Mutating a minibinder against 3-hydroxyacyl-ACP dehydratase

The target is a 3-hydroxyacyl-ACP dehydratase from Gammaproteobacteria, an enzyme of fatty acid synthesis.

Target sequence: MLKDREALCALIPHAGDMCLIERVAEWDDKRIRCLSNTHLDPRHPLRRAGRLHAVHGIEYAAQAAALHGALLTGHRRNTPAATPGRLVAVRDVVFSAVRLDELAQTLVIEAERLIASGEGVIYRFSVGAGGRELLHGRLSVLGGSPPA

Starting binder, 83 residues: MLQPAELLDVLLAAAPQGMRRGEDEGELFEAIVAYFRIFPREELEEAERALERKRERARRRGMSPDEERAFRLVRRALREAMQ

Predicted starting complex, target first:
């Protein structure tokens, strides 16, 4: 069960302070919604001079997409010893905020699989807080599903 | 997880957006350095080579002053992170 952070972090390649997702609020075979308050932690590994720039919201989104892929793999019947999916591109990112550390509300990270194309999967993502969008964009993940 | 080479397109796009909004370029520089420093040197060296390839392609197509500033900012941040 993925109720604690340690179990979540074991599913993605970053551990310790760089595991930014604290909880999965919900997910299905097309999308995932994650929650985090790590942007409020003064010890956040990406803070500089007490500030956490909004560009780092992309790492939150990347981890949410990686977690979604891991959950899908674990939920299906046994797959062959498949190569883990890896992020290969980030596109169309639009920022509506400059800093994450000034937002008291919990970060909501959403990622939705749009289509599988060849060897990859495209996710649309958003990061928000308090009902306000902070950034959105697209992620491409390679691997995880072998080609036909 | 993002690799430094995979971040390049995002960082090159983000810098012009921030500068147009009046964002402090030094603050953005420090944030990019912080990001690069989580990766091993070998990956940063690969990203530097990838950045140079992207810069050369952009020069052939014609670069705006904003694009040129973005390339300089990201290159400086990579070099800073490798020190």
């Amino acid at each position: 069960m993925l109720k604690d952070r340690e179990a979540l972090c074991a599913l993605i390649p970053h551990a310790g302070d760089m595991c930014l997702i604290e909880r999965v609020a919900e997910w299905d075979d097309k999308r995932i919604r994650c929650l985090s308050n790590t942007h409020l932690d003064p010890r956040h590994p990406l803070r500089r001079a007490g500030r956490l720039h909004a560009v780092h919201g992309i790492e939150y989104a990347a981890q949410a997409a990686a977690l979604h892929g891991a959950l899908l793999t674990g939920h299906r019947r046994n797959t062959p010893a498949a190569t883990p999916g890896r992020l290969v591109a980030v596109r169309d990112v639009v920022f509506s905020a400059v800093r994450l550390d000034e937002l008291a509300q919990t970060l909501v990270i959403e990622a939705e699989r749009l289509i599988a194309s060849g060897e990859g999967v495209i996710y649309r993502f958003s990061v928000g807080a308090g009902g306000r969008e902070l950034l959105h964009g697209r992620l491409s993940v390679l691997g995880g599903s072998p080609p036909a | 997880m993002l690799q430094p080479a995979e971040l390049l397109d995002v960082l090159l796009a983000a810098a012009p957006q921030g500068m147009r909004r009046g964002e402090d370029e030094g603050e953005l520089f420090e944030a990019i350095v912080a990001y690069f420093r989580i990766f091993p040197r070998e990956e940063l060296e690969e990203a530097e080579r990838a950045l140079e390839r992207k810069r050369e392609r952009a020069r052939r197509r014609g670069m705006s002053p904003d694009e040129e500033r973005a390339f300089r900012l990201v290159r400086r941040a990579l070099r800073e992170a490798m020190q």

The target's site combines helical residues between Ala54 and Gln63, a strand from Arg86 to Arg91, and loops bearing His14, Leu46, His53 and Phe95. The binder meets it mainly with its N-terminus and first two helices.

Both the structures and the verdicts on whether binding rises, falls or holds are computed, not measured. Each design is compared with the baseline, the best design so far, and only improvements are kept.

Problem: Tyr35, in binder helix 2, rests against target His56 and hydrogen-bonds to Glu59. Classify predicted binding after Y35F as increased, decreased or unchanged.

Solution: Decreased. The binder can no longer be placed reliably. Phenylalanine keeps the ring but lacks the hydroxyl, which suggests that the hydrogen bond matters.

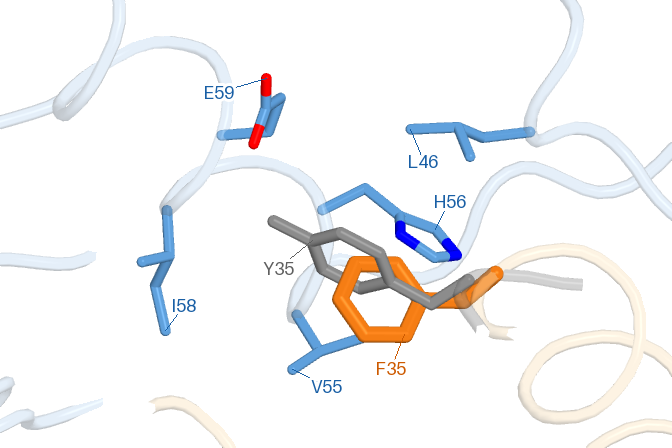
Y35F, with the old side chain gray, the new one orange, and target residues, including His56 and Glu59, blue. Dashes in these pictures mark polar contacts in a single prediction; some don't hold up in repeat predictions, and the text doesn't count them.

Problem: Is the binder predicted to improve with Y35N, which replaces that same partner of target His56 and Glu59?

Solution: It appears not; modelled binding worsens, and the placement is again uncertain. Asparagine can donate hydrogen bonds but is probably too short to stand in for tyrosine.

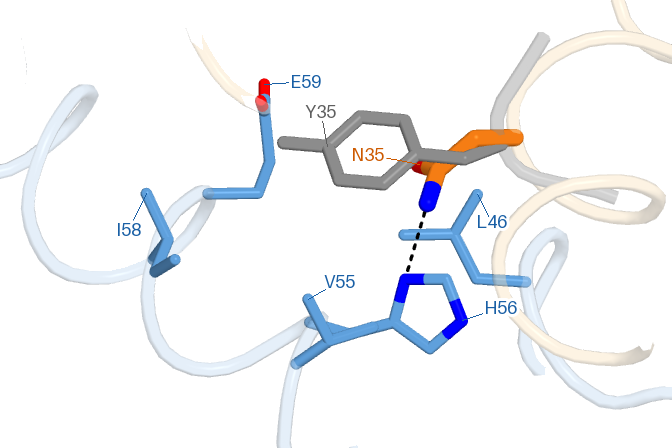
Y35N beside target His56 and Glu59.

Problem: Leu2, in the binder's N-terminal loop, touches target Ile58, Ala62 and Leu87. Weaker or stronger: the binder with L2M?

Solution: Weaker, by prediction, with no dependable bound arrangement. Branched leucine may fit this nonpolar patch better than flexible methionine.

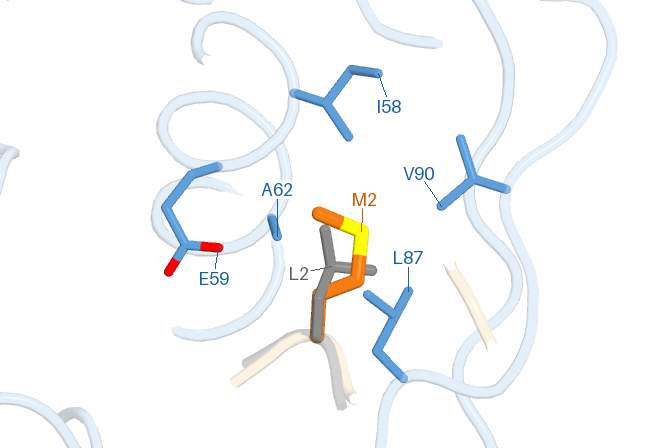
L2M among target Ile58, Ala62 and Leu87.

Problem: Binder loop residue Glu23 hydrogen-bonds to target His53 and touches Val98. Might E23L make this a weaker binder?

Solution: Yes, a weaker binder is predicted, and its position is unclear. Leucine's side chain cannot hydrogen-bond, which may explain the loss.

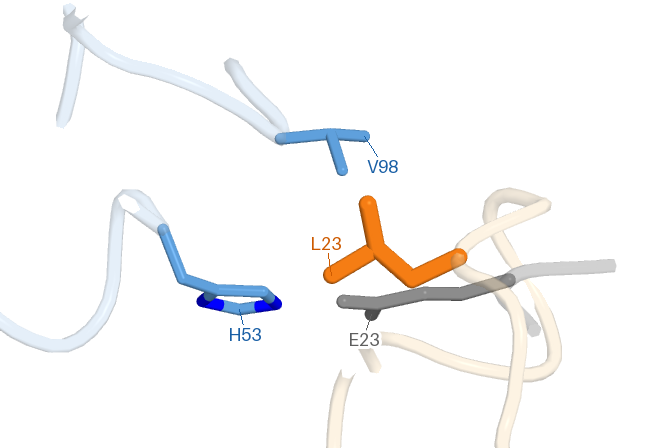
E23L, laid onto the earlier design's pose, near target His53 and Val98.

Problem: Gln3, in the binder's N-terminal loop, has no lasting target contact. Classify predicted binding after Q3R as increased, decreased or unchanged.

Solution: Increased, so Q3R joins the baseline. The arginine lies near target Arg86, a like charge, which does not explain the gain. Binder Tyr35 adds a hydrogen bond to the backbone of target Glu59, so the benefit may be indirect.

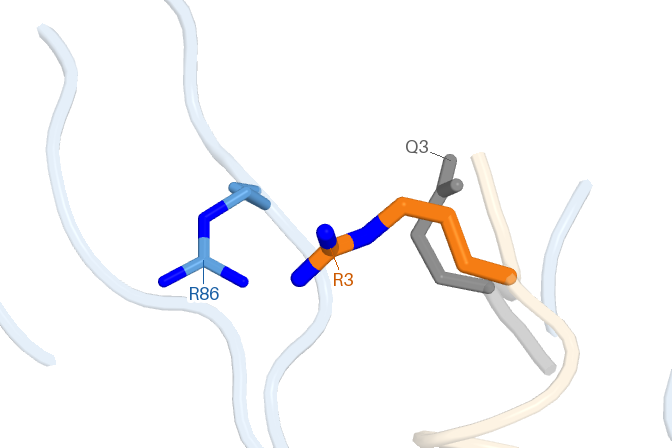
Q3R near target Arg86.

Problem: Gly18, in binder helix 1, makes no consistent contact with the target. Is the binder improved by G18F?

Solution: It appears so, and the predicted gain is large. G18F is kept. The ring lies against target His53 and Phe95, probably covering aromatic surface that glycine leaves bare. The binder's N-terminus also gains hydrogen bonds to target Pro13 and Glu59, while binder Glu6 loses its salt bridge to target Arg86.

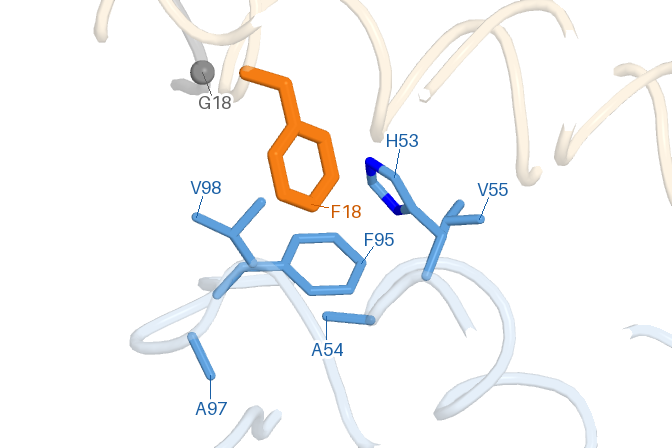
G18F beside target His53 and Phe95.

Problem: Binder Arg3 now leans on target His14. Weaker or stronger: the binder with R3P?

Solution: Weaker, as modelled. Proline touches target Leu87 instead, and the backbone hydrogen bond between binder Met1 and target Pro13 disappears. The rigid ring may reshape the N-terminal loop.

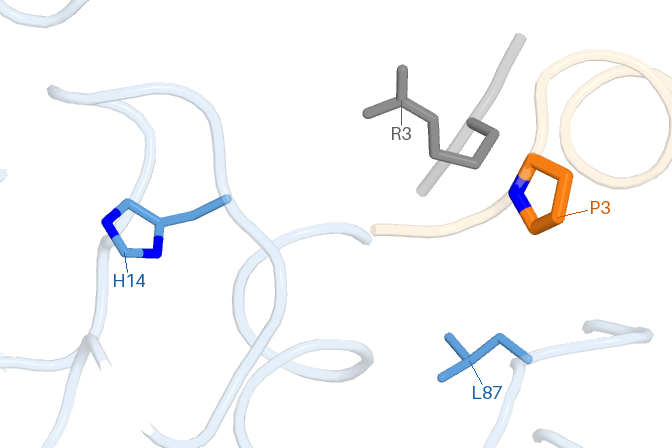
R3P with target His14 and Leu87.

Problem: Binder Phe18 sits against target His53 and Phe95. Could you tell whether F18M weakens binding?

Solution: Yes, it is predicted to. Methionine reaches both residues and target Val55 too, but a flat ring probably suits these aromatic neighbours better than a flexible chain.

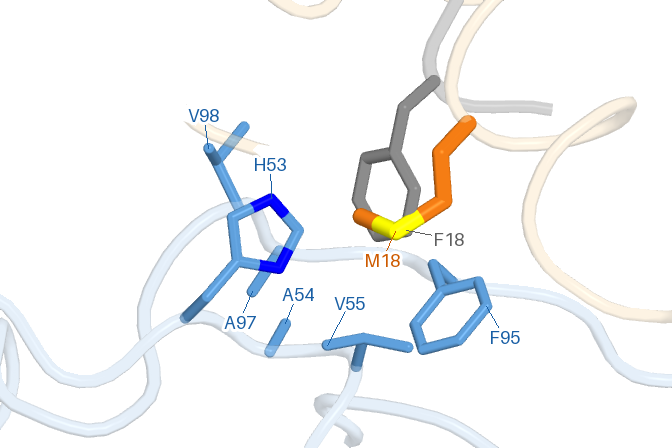
F18M among target His53, Val55 and Phe95.

Problem: Ala34, in binder helix 2, only grazes target Leu46 and Arg48. Classify predicted binding after A34I as increased, decreased or unchanged.

Solution: Essentially unchanged, so alanine stays. Isoleucine meets target Leu46 more fully, but losses elsewhere, including binder Leu28's contact with target Val55, may offset that.

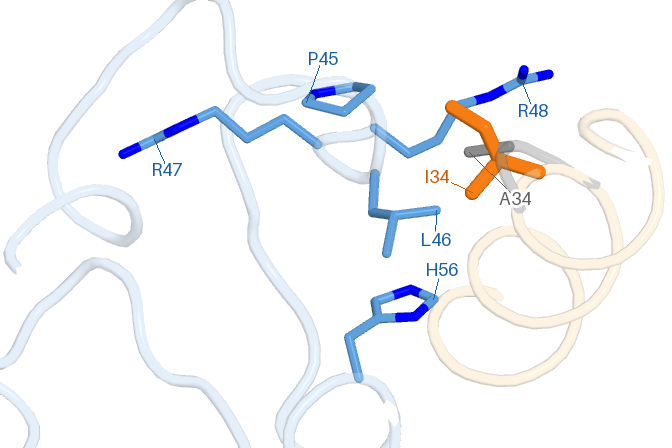
A34I near target Leu46 and Arg48.

Problem: Is the binder improved by A34T, at the same light contact with target Leu46 and Arg48?

Solution: It appears not; predicted binding hardly changes. Threonine also settles against Leu46. This position seems to tolerate modest extra bulk, polar or nonpolar, without rewarding it.

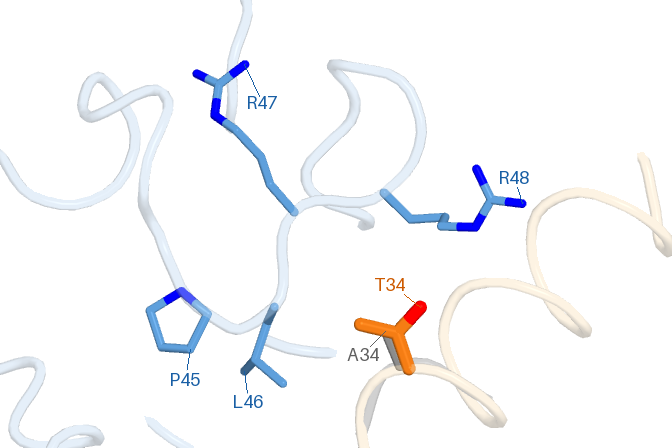
A34T near target Leu46 and Arg48.

Problem: Ala14, in binder helix 1, touches target Phe95. Weaker or stronger: the binder with A14W?

Solution: Much weaker, by prediction. Tryptophan contacts target Val55 as well as Phe95, but binder Leu28 loses Val55 and binder Gln17 loses its hydrogen bond to the Phe95 backbone. The large ring probably crowds a closely fitted region.

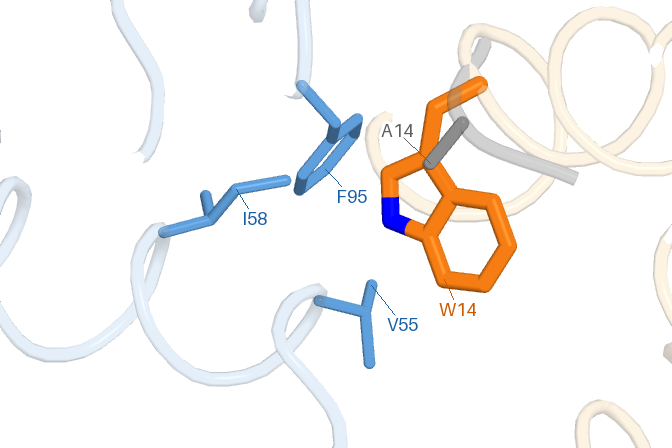
A14W among target Val55, Ile58 and Phe95.

Problem: Glu27, in binder helix 2, lies against target Arg51 and forms a salt bridge with it. Might E27Q make this a weaker binder?

Solution: Not weaker, just about equivalent in the prediction, so glutamate stays. Glutamine keeps the contact without the salt bridge, suggesting that the charge pair contributes little.

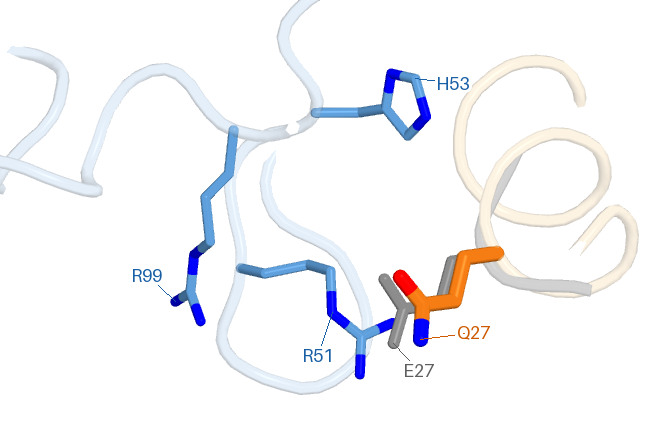
E27Q beside target Arg51.

Problem: Val10, in binder helix 1, rests on target Ile58 and Val90. Classify predicted binding after V10G as increased, decreased or unchanged.

Solution: Increased, and V10G enters the baseline. Glycine only skims target Ile58, Val90 and Val93, but binder Met1, Leu2 and Glu6 gain contacts with target Ala15, Val90 and Val88, respectively. Although glycine usually destabilizes helices, removing bulk may let the N-terminal segment seat better.

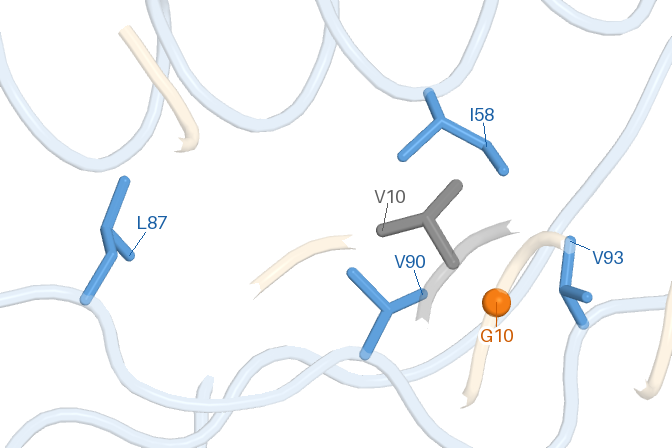
V10G near target Ile58, Val90 and Val93.

Problem: Leu28, in binder helix 2, nestles against target His53 and Val55. Is the binder improved by L28S?

Solution: It appears not; predicted binding worsens. Serine hydrogen-bonds to His53, but this probably cannot replace leucine's nonpolar packing. Binder Met1 also loses contact with target Ala15 and Met18, along with its bond to Pro13.

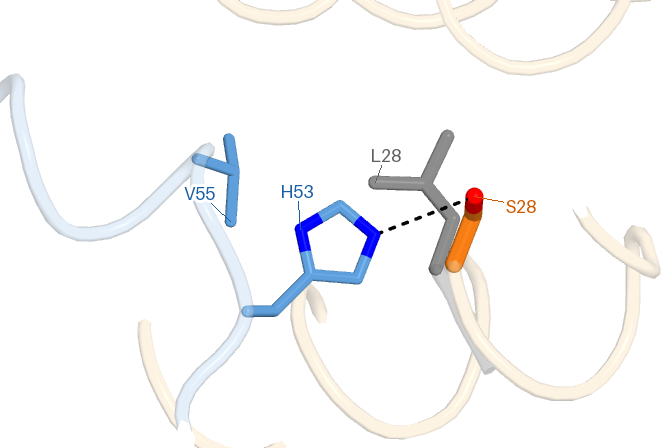
L28S beside target His53 and Val55.

Problem: Glu6, in binder helix 1, has regained its salt bridge to target Arg86 and touches Val88. Weaker or stronger: the binder with E6D?

Solution: Neither, as modelled, so the baseline stands. Aspartate keeps both interactions, and its backbone hydrogen-bonds to that of target Val90, while binder Met1 loses its bond to target Pro13. Either acid seems to serve.

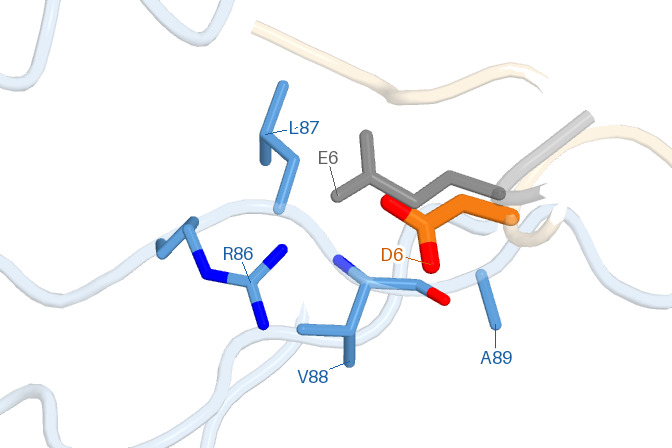
E6D with target Arg86 and Val88.

Problem: Binder Leu28 still contacts target His53 and Val55. Could you tell whether L28R makes a weaker binder?

Solution: Yes, a far weaker one is predicted, with no trustworthy bound structure. A long, charged side chain probably fits poorly where leucine covers nonpolar Val55.

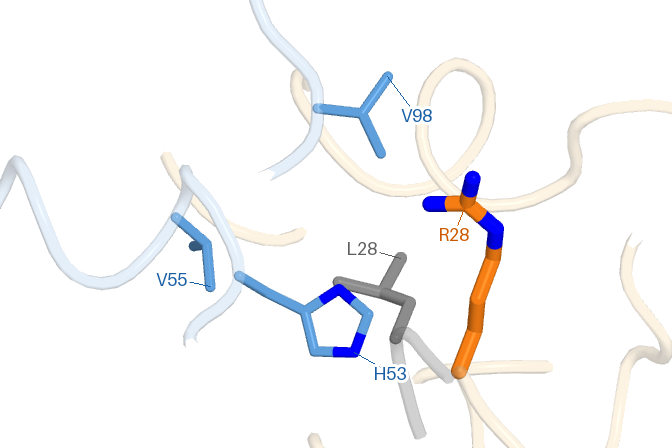
L28R near target His53, Val55 and Val98.

The best design is Q3R+G18F+V10G. It is predicted to bind far better than the starting binder, and its interface is modelled with confidence.

Final sequence: MLRPAELLDGLLAAAPQFMRRGEDEGELFEAIVAYFRIFPREELEEAERALERKRERARRRGMSPDEERAFRLVRRALREAMQ

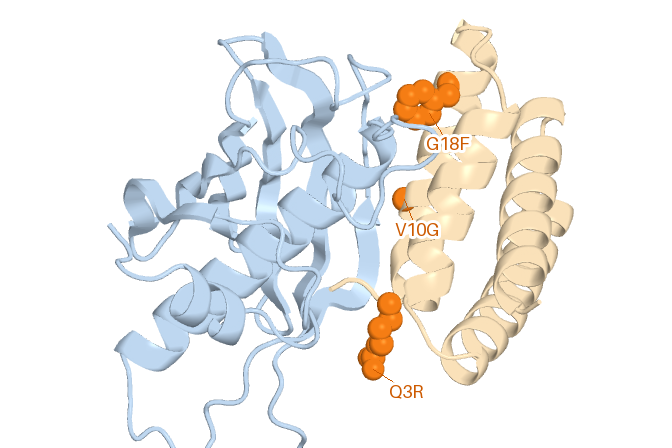
The final complex, with the target pale blue, the binder pale orange and the side chains changed by Q3R+G18F+V10G as orange spheres.

The predictions favor a binder that covers target His53, Val55 and Phe95 with well-fitted nonpolar side chains: phenylalanine at binder position 18, leucine at 28 and a small residue such as alanine at 14. They also favor binder Tyr35, whose hydroxyl reaches target Glu59, and binder Leu2 against target Ala62 and Leu87. Glutamate is preferred to leucine at binder position 23. Binder Arg3 and Gly10 help too, possibly through contacts elsewhere.

Binder positions 6, 27 and 34 tolerate the substitutions tried. The changes to avoid, according to the predictions, are above all tryptophan's bulk at 14 and arginine's length and charge at 28, followed by serine at 28, proline at 3, methionine at 2 or 18, and loss of the tyrosine at 35.